Designing a minibinder for a coelacanth pyrin domain protein

The binder covered a largely helical face of pyrin domain-containing protein 1-like from Latimeria chalumnae, where acidic side chains lay alongside a few basic and hydrophobic ones. All structures were models, and computation rather than experiment decided whether each change strengthened, weakened or maintained binding.

Target sequence: MDKPIKHILYNILSELTGSEPKTFKWMLQDLKVKDGYRNILKGELEEADKCDLTDLLISYYPGGYAAEVMKNVLDVINKKDLAAKLNEEVQRGVNTSSTAT

Starting binder, 85 residues: SREEFVEEFIKAQSEYYKKNGVKGYEEYNDELREELRELLSNFSEKEIEEAKRKGKEKAPGSPYLVYRRARRILRKILEERRKNQ

A model of the two together, with the target as the first chain:
Amino acid sequence: MDKPIKHILYNILSELTGSEPKTFKWMLQDLKVKDGYRNILKGELEEADKCDLTDLLISYYPGGYAAEVMKNVLDVINKKDLAAKLNEEVQRGVNTSSTAT
Amino acid sequence: SREEFVEEFIKAQSEYYKKNGVKGYEEYNDELREELRELLSNFSEKEIEEAKRKGKEKAPGSPYLVYRRARRILRKILEERRKNQ
């Protein structure tokens, strides 16, 4: 059974510890996003548990963009292991991409 | 009823996201419905209504946030029951 994207994102968030969840939310509200999208409202993030945060990510950033947003935040907060894990899990559900060359 | 909660949650989410200019969230609505049905199957109608009431006590006035809080309350109750088995 394929894992839904929500479960992948939730599991990554569950690996954040200590102050990392708050730092993740802080970076997320100020993150530069693509045209046509908006940042998640601060008030929604303050109340959000991991389940809520996962729902917010996929709702604000549909079409696979939520994973890219999460990856970008994880990189900024120096959780590159989790960013790599996220990318690997998402790649299982996406066909092989051509490299630029 | 349980189905009322599910569809009201979806409706509240839709109204909230339309107001805030969020688009494309419908892509995950069927998954959300399934998750809600599974959660709610563990509770009586009275328990579900009580969770909604508690969610409303602290809500800033957004129906969507009320339903999110109600869902969180019900999850915690279910976790506590599972610990007492």
């Amino acid at each position: 059974m394929d894992k839904p994207i929500k479960h992948i994102l939730y599991n990554i968030l569950s690996e954040l510890t200590g102050s990392e969840p708050k730092t993740f939310k802080w970076m997320l509200q100020d993150l530069k996003v693509k045209d046509g999208y908006r940042n998640i409202l601060k008030g929604e993030l303050e109340e959000a548990d991991k389940c809520d945060l996962t729902d917010l990510l996929i709702s604000y950033y549909p079409g696979g963009y939520a994973a890219e947003v999460m990856k970008n935040v994880l990189d900024v907060i120096n959780k590159k292991d989790l960013a790599a894990k996220l990318n690997e899990e998402v790649q299982r559900g996406v066909n092989t991409s051509s490299t630029a060359t | 009823s349980r189905e009322e909660f599910v569809e009201e949650f979806i409706k509240a989410q839709s109204e909230y996201y339309k107001k805030n200019g969020v688009k494309g969230y419908e892509e995950y609505n069927d998954e959300l419905r399934e998750e809600l049905r599974e959660l709610l199957s563990n509770f009586s109608e009275k328990e579900i209504e009580e969770a909604k009431r508690k969610g409303k006590e602290k809500a800033p006035g957004s129906p969507y946030l009320v339903y999110r809080r109600a869902r969180r309350i019900l999850r915690k109750i279910l976790e506590e029951r599972r610990k007492n088995q």

The starting binder met this face with its first, second and fourth helices and a connecting loop. It served as the first lead, and every mutant was built from the current lead and compared with it.

The first mutant combined Y17W, R68L and R69K. Binder Y17 had rested against target S59 and Y60, R68 had formed salt bridges with target E44 and D52, and R69 with target E47. With these substitutions present, the binder's hold was predicted to loosen. The mutant could not be placed reliably on the target, so the cause remained unclear.

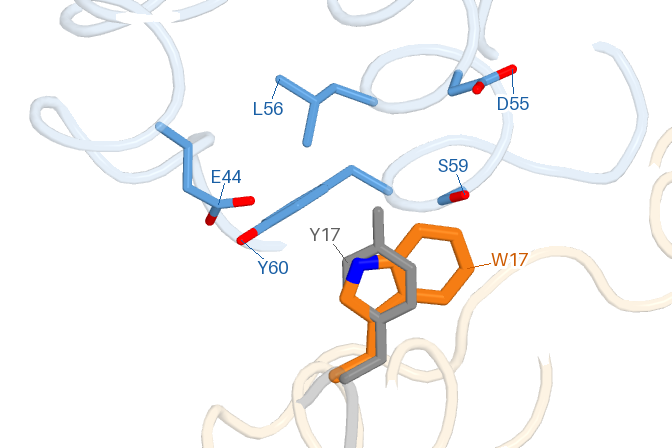
Y17W near target E44, S59 and Y60, with the old side chain gray, the new one orange and target residues blue. These views use one predicted model apiece and draw its polar contacts as dashes; the text follows the consensus of the predictions, so the two can differ.

Next came N20H, E31V and E35I. Binder N20 had made a backbone hydrogen bond to target R38, E31 had touched target P4 and K6, and E35 had paired with that lysine. This variant was predicted to be a far worse binder, with no trustworthy model of the complex. Removing both acids near target K6 may have contributed.

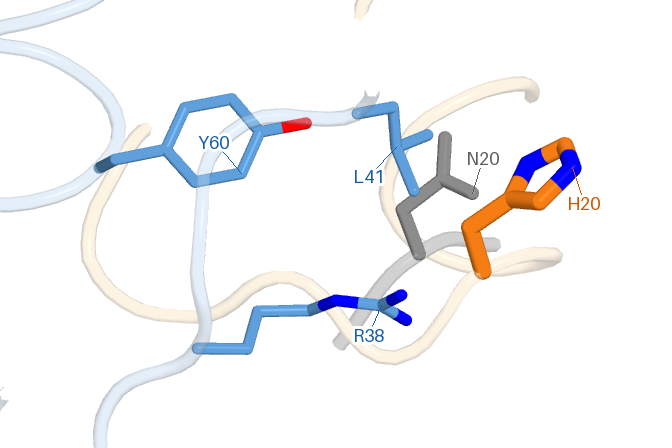
N20H near target R38, L41 and Y60.

Y17H and L32K replaced the tyrosine against target S59 and Y60 and a leucine that grazed target K6. The pair was predicted to make the binder stick more tightly, and this mutant became the current lead. H17 hydrogen-bonded to target E44, while K32 only brushed target D55. Binder Y64 also gained a hydrogen bond to target E44, G21 a backbone bond to target R38, and V22 contact with target L41. A smaller, polar ring may have let this region settle, though neither substitution was tested alone.

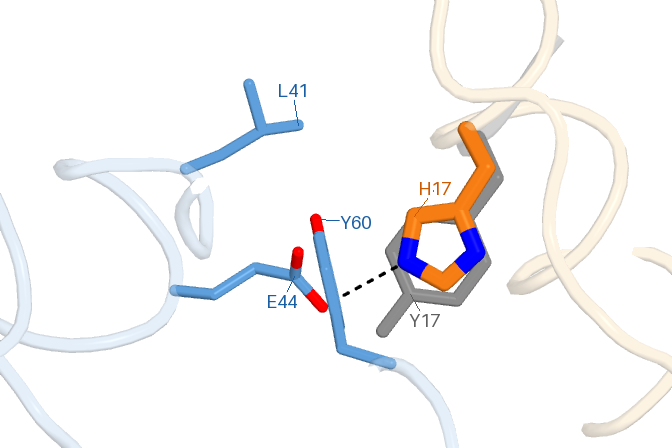
Y17H near target L41, E44 and Y60.

Y16F and V22G altered a tyrosine lying against target L41 and E44 and a valine touching target R38, L41 and Y60. When they were modeled, the complex was destabilized. F16 kept only the target E44 contact, G22 merely skimmed target S59, and the binder shifted, losing the hydrogen bonds from its G21 and Y64. Stripping the valine side chain probably removed useful hydrophobic support.

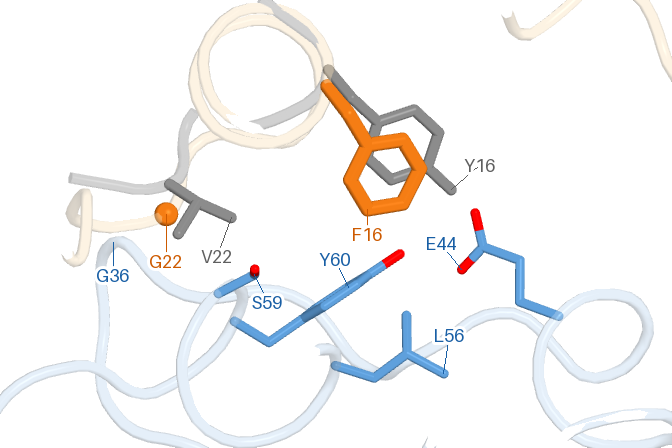
Y16F and V22G near target E44, L56, S59 and Y60.

Y25N changed a loop tyrosine that had only a glancing contact with target S59. Predicted binding went up, and the mutant became the current lead, retaining H17 and K32. N25 hydrogen-bonded to the backbone of target I58 and S59, while binder Y28 left target P62 and bonded to target K6 and D55. The short amide apparently suited exposed backbone that the bulky ring had not engaged.

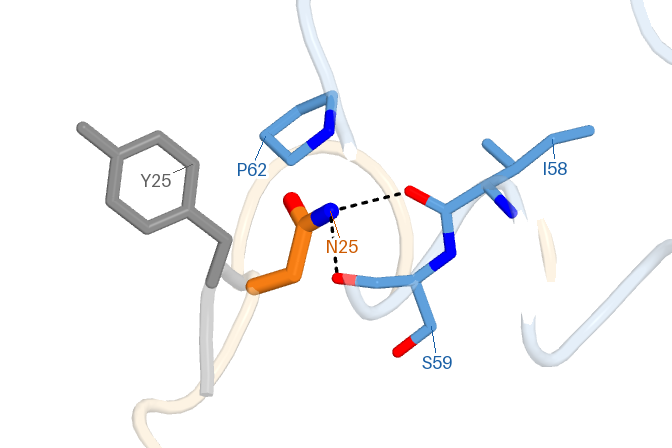
Y25N near target I58, S59 and P62.

R72G removed a fourth-helix arginine that bonded to the target E47 backbone, lay against target D49 and paired with target D52. The hold was predicted to stay about the same, and the lead was kept. G72 scarcely reached target D49. The contacts did not explain this tolerance, though neighboring arginines may have supplied enough positive charge.

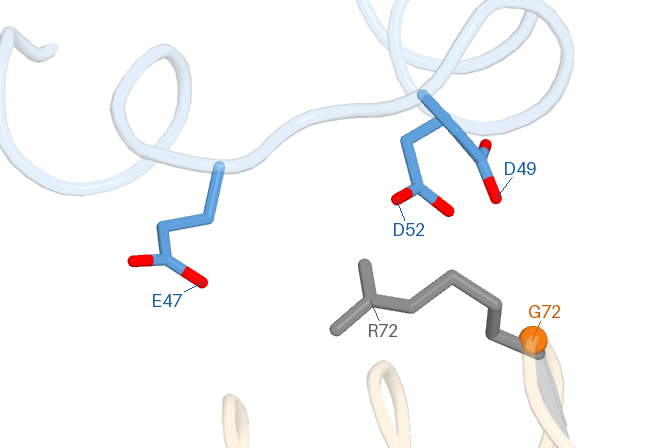
R72G near target E47, D49 and D52.

V22I, Y64E and R68P came together. Binder V22 had touched target L41 and Y60, Y64 had bonded to target E44, and R68 had spanned target E44, A48 and D52. The variant was predicted to be a worse binder than the current lead. I22 added contact with target R38, but E64 disengaged and P68 hardly reached target D52. An acid near target E44 and a proline within a helix were both plausible liabilities.

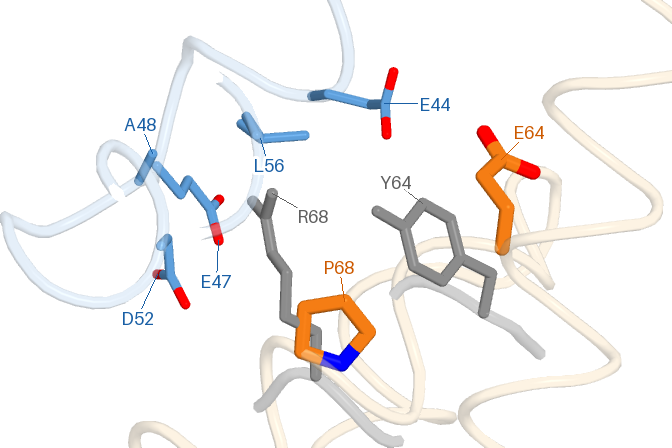
R68P and Y64E near target E44, A48 and D52.

Y16F returned with Y28R. Binder Y16 had lain against target L41 and E44, while Y28 had bonded to target K6 and D55 and covered target I58 and S59. Together they were predicted to make the binder stick far less tightly. F16 kept its contacts, but R28 made only a salt bridge with target D55, and binder N25 lost target S59. The new charge pair seemed a poor replacement for the ring's broad coverage.

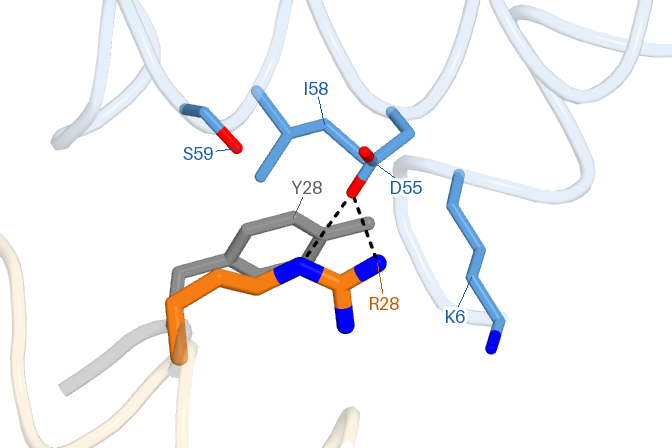
Y28R near target K6, D55, I58 and S59.

G21I, R69Y and E79H replaced a glycine whose backbone bonded to target R38, the arginine paired with target E47, and a glutamate grazing target Y10. In the model, the complex was destabilized. I21 lay against target S59 and Y60 instead, Y69 only brushed target E47, and H79 made no lasting contact. Binder V22 lost target L41 and N25 its bond to target S59, suggesting that a disturbed loop added to the cost of the missing salt bridge.

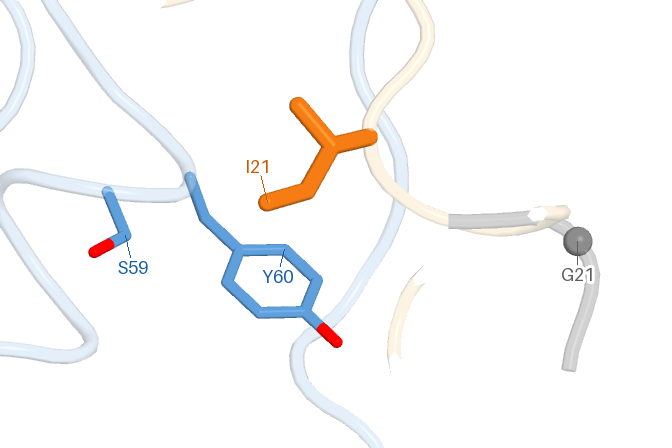
G21I near target S59 and Y60.

N25S, Y28L and L65S changed the asparagine bonded to the target I58 and S59 backbone, the tyrosine spanning target K6, D55, I58 and S59, and a leucine skimming target G43. Predicted binding went down sharply. Neither serine held a contact, L28 only grazed target I58 and S59, and binder R68 lost target D52. The shorter side chains at 25 and 28 probably could not reach their former partners.

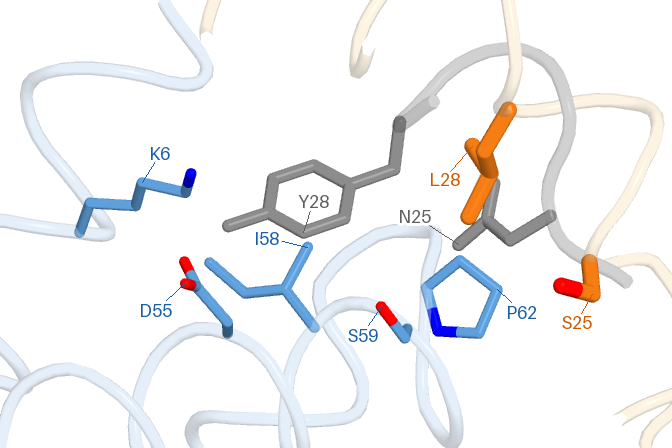
Y28L and N25S near target D55, I58 and S59.

N20F, N25L and R72W replaced binder residues that met target L41, the target I58 and S59 backbone, and target E47, D49 and D52, respectively. With all three present, the hold was expected to loosen greatly. No dependable binding arrangement emerged. Leucine could not supply the side-chain hydrogen bonds of N25, though the added aromatic bulk might also have interfered.

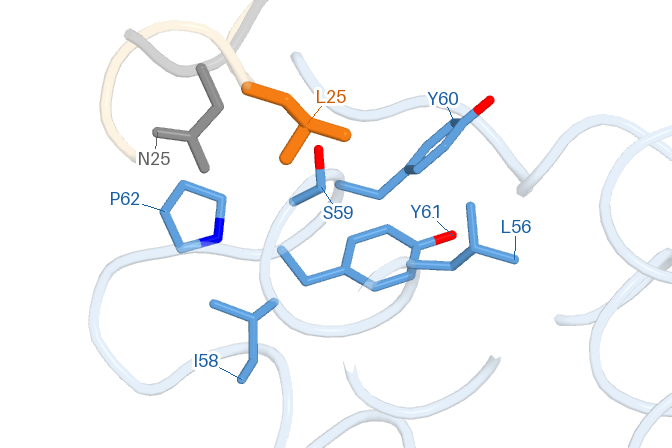
N25L near target I58, S59, Y60 and P62.

K32I, E35T and R68M each removed a salt bridge, to target D55, K6 and D52, respectively. Binder R68 had also touched target E44 and A48. This variant was predicted to be a better binder and became the current lead. I32 left the interface, T35 hydrogen-bonded to target K6, and M68 rested against target D52. Binder E31 now paired with target K6 in place of Y28's hydrogen bond, and R72 gained a salt bridge with target E47. Charge pairing may have been redistributed favorably, but no single substitution could be credited.

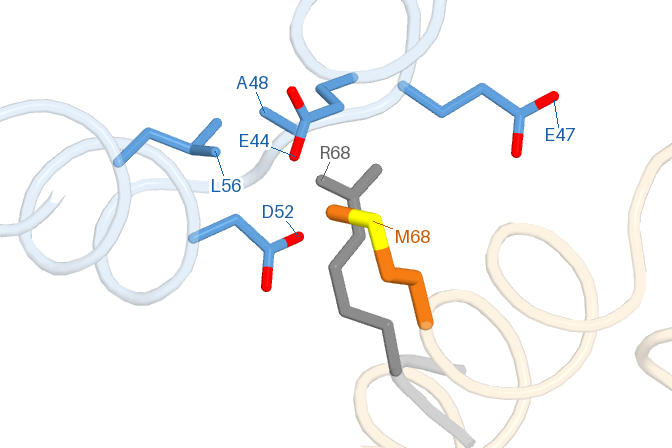
R68M near target E44, A48 and D52.

G21N and Y64S changed the residues hydrogen-bonded to target R38 and E44, respectively. The binder was predicted to stick about as before, and the lead stood. N21 only skimmed target R38, S64 disengaged, and binder N25 moved its bond from target S59 to I58. The lost bonds seemed dispensable here, perhaps offset by new contact between binder H17 and target Y60.

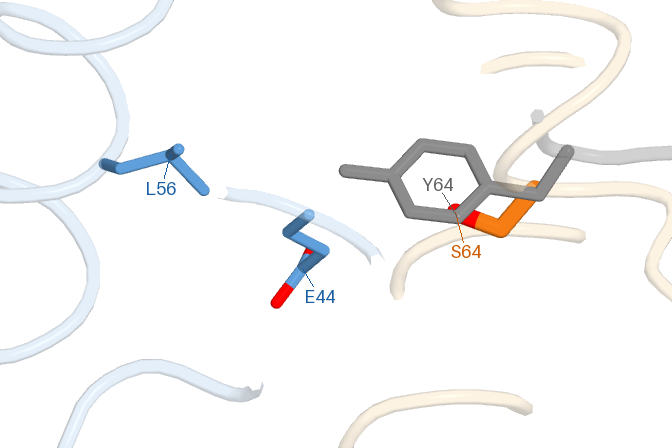
Y64S near target E44 and L56.

R75Y replaced an arginine that formed salt bridges with target D49 and D52 and lay against target C51. When it was modeled, the complex was strongly destabilized. Y75 found no stable partner. Small shifts at binder N25 and Y28 matched those tolerated in the previous mutant, so the likely cause was the loss of a long, positive side chain beside the target's aspartates.

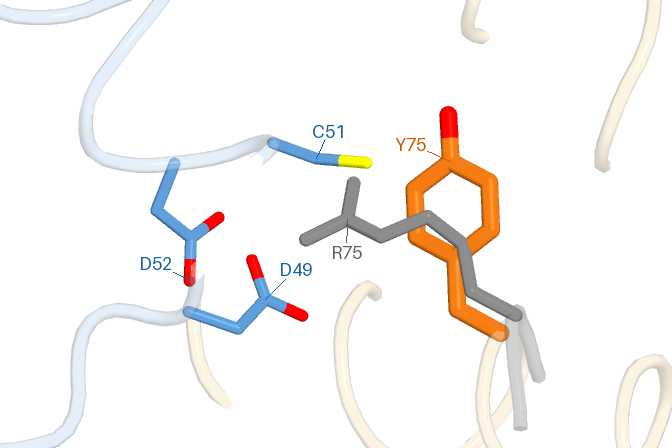
R75Y near target D49, C51 and D52.

H17F, E31K and R69H altered the histidine bonded to target E44 and the residues paired with target K6 and E47. Predicted binding fell steeply, and the complex could not be modeled with confidence. Phenylalanine lacked a hydrogen-bonding group, lysine risked repelling target K6, and histidine offered target E47 little charge, so any of them could have contributed.

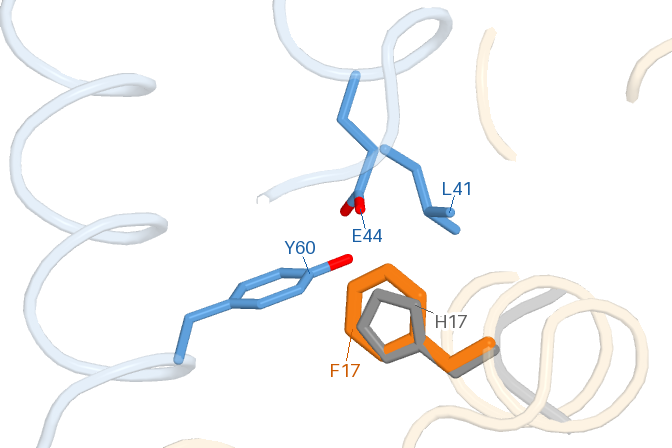
H17F near target L41, E44 and Y60.

N20R, K58Y and R69S changed an asparagine meeting target R38 and L41 and two basic residues paired with target E47. With these in place, the hold was predicted to loosen. R20 preserved the asparagine's contacts, but Y58 and S69 both disengaged, and binder G21 lost its bond to target R38. Withdrawing positive charge from around target E47 was the likeliest explanation.

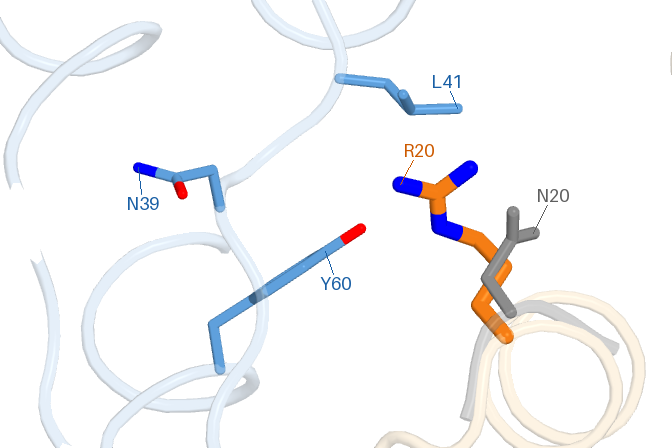
N20R near target N39, L41 and Y60.

The best design overall carried Y17H, Y25N, L32I, E35T and R68M relative to the start. It was predicted to bind far better than the starting binder, with a confidently modeled interface.

Final binder: SREEFVEEFIKAQSEYHKKNGVKGNEEYNDEIRETLRELLSNFSEKEIEEAKRKGKEKAPGSPYLVYMRARRILRKILEERRKNQ

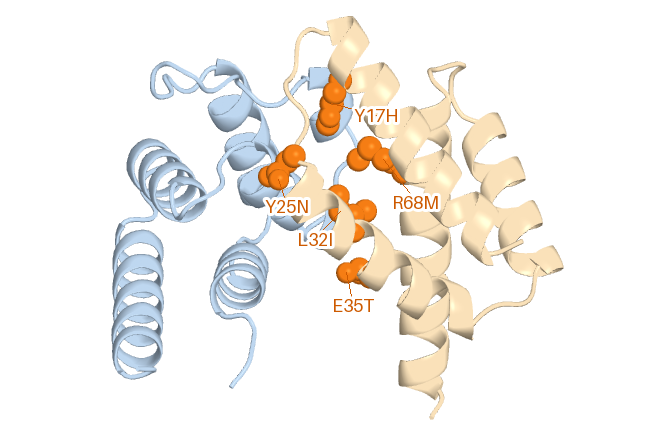
The final complex, with the target pale blue, the binder pale orange and side chains that differ from the start as orange spheres.

The predictions favored positive charge along the target's acidic stretch. Binder R75, facing target D49 and D52, had the clearest support, while K58 and R69 at target E47 were supported only by combined substitutions. Binder R71 paired with target D52 and D55 but was never varied. Not every arginine was needed, since position 72 tolerated glycine and the best design had methionine at 68.

Elsewhere, the models favored asparagine at binder position 25 for the target backbone around S59. With less direct evidence, they favored tyrosine at 28 across target D55, I58 and S59, histidine at 17 for target E44, a small hydrophobic residue at 22 against target L41 and Y60, and an acid at 31 with a polar residue at 35 for target K6. They argued against tyrosine at 75 and, more tentatively, against shrinking 22, 25 or 28, placing proline in the fourth helix, or setting like charges opposite target K6 or E44.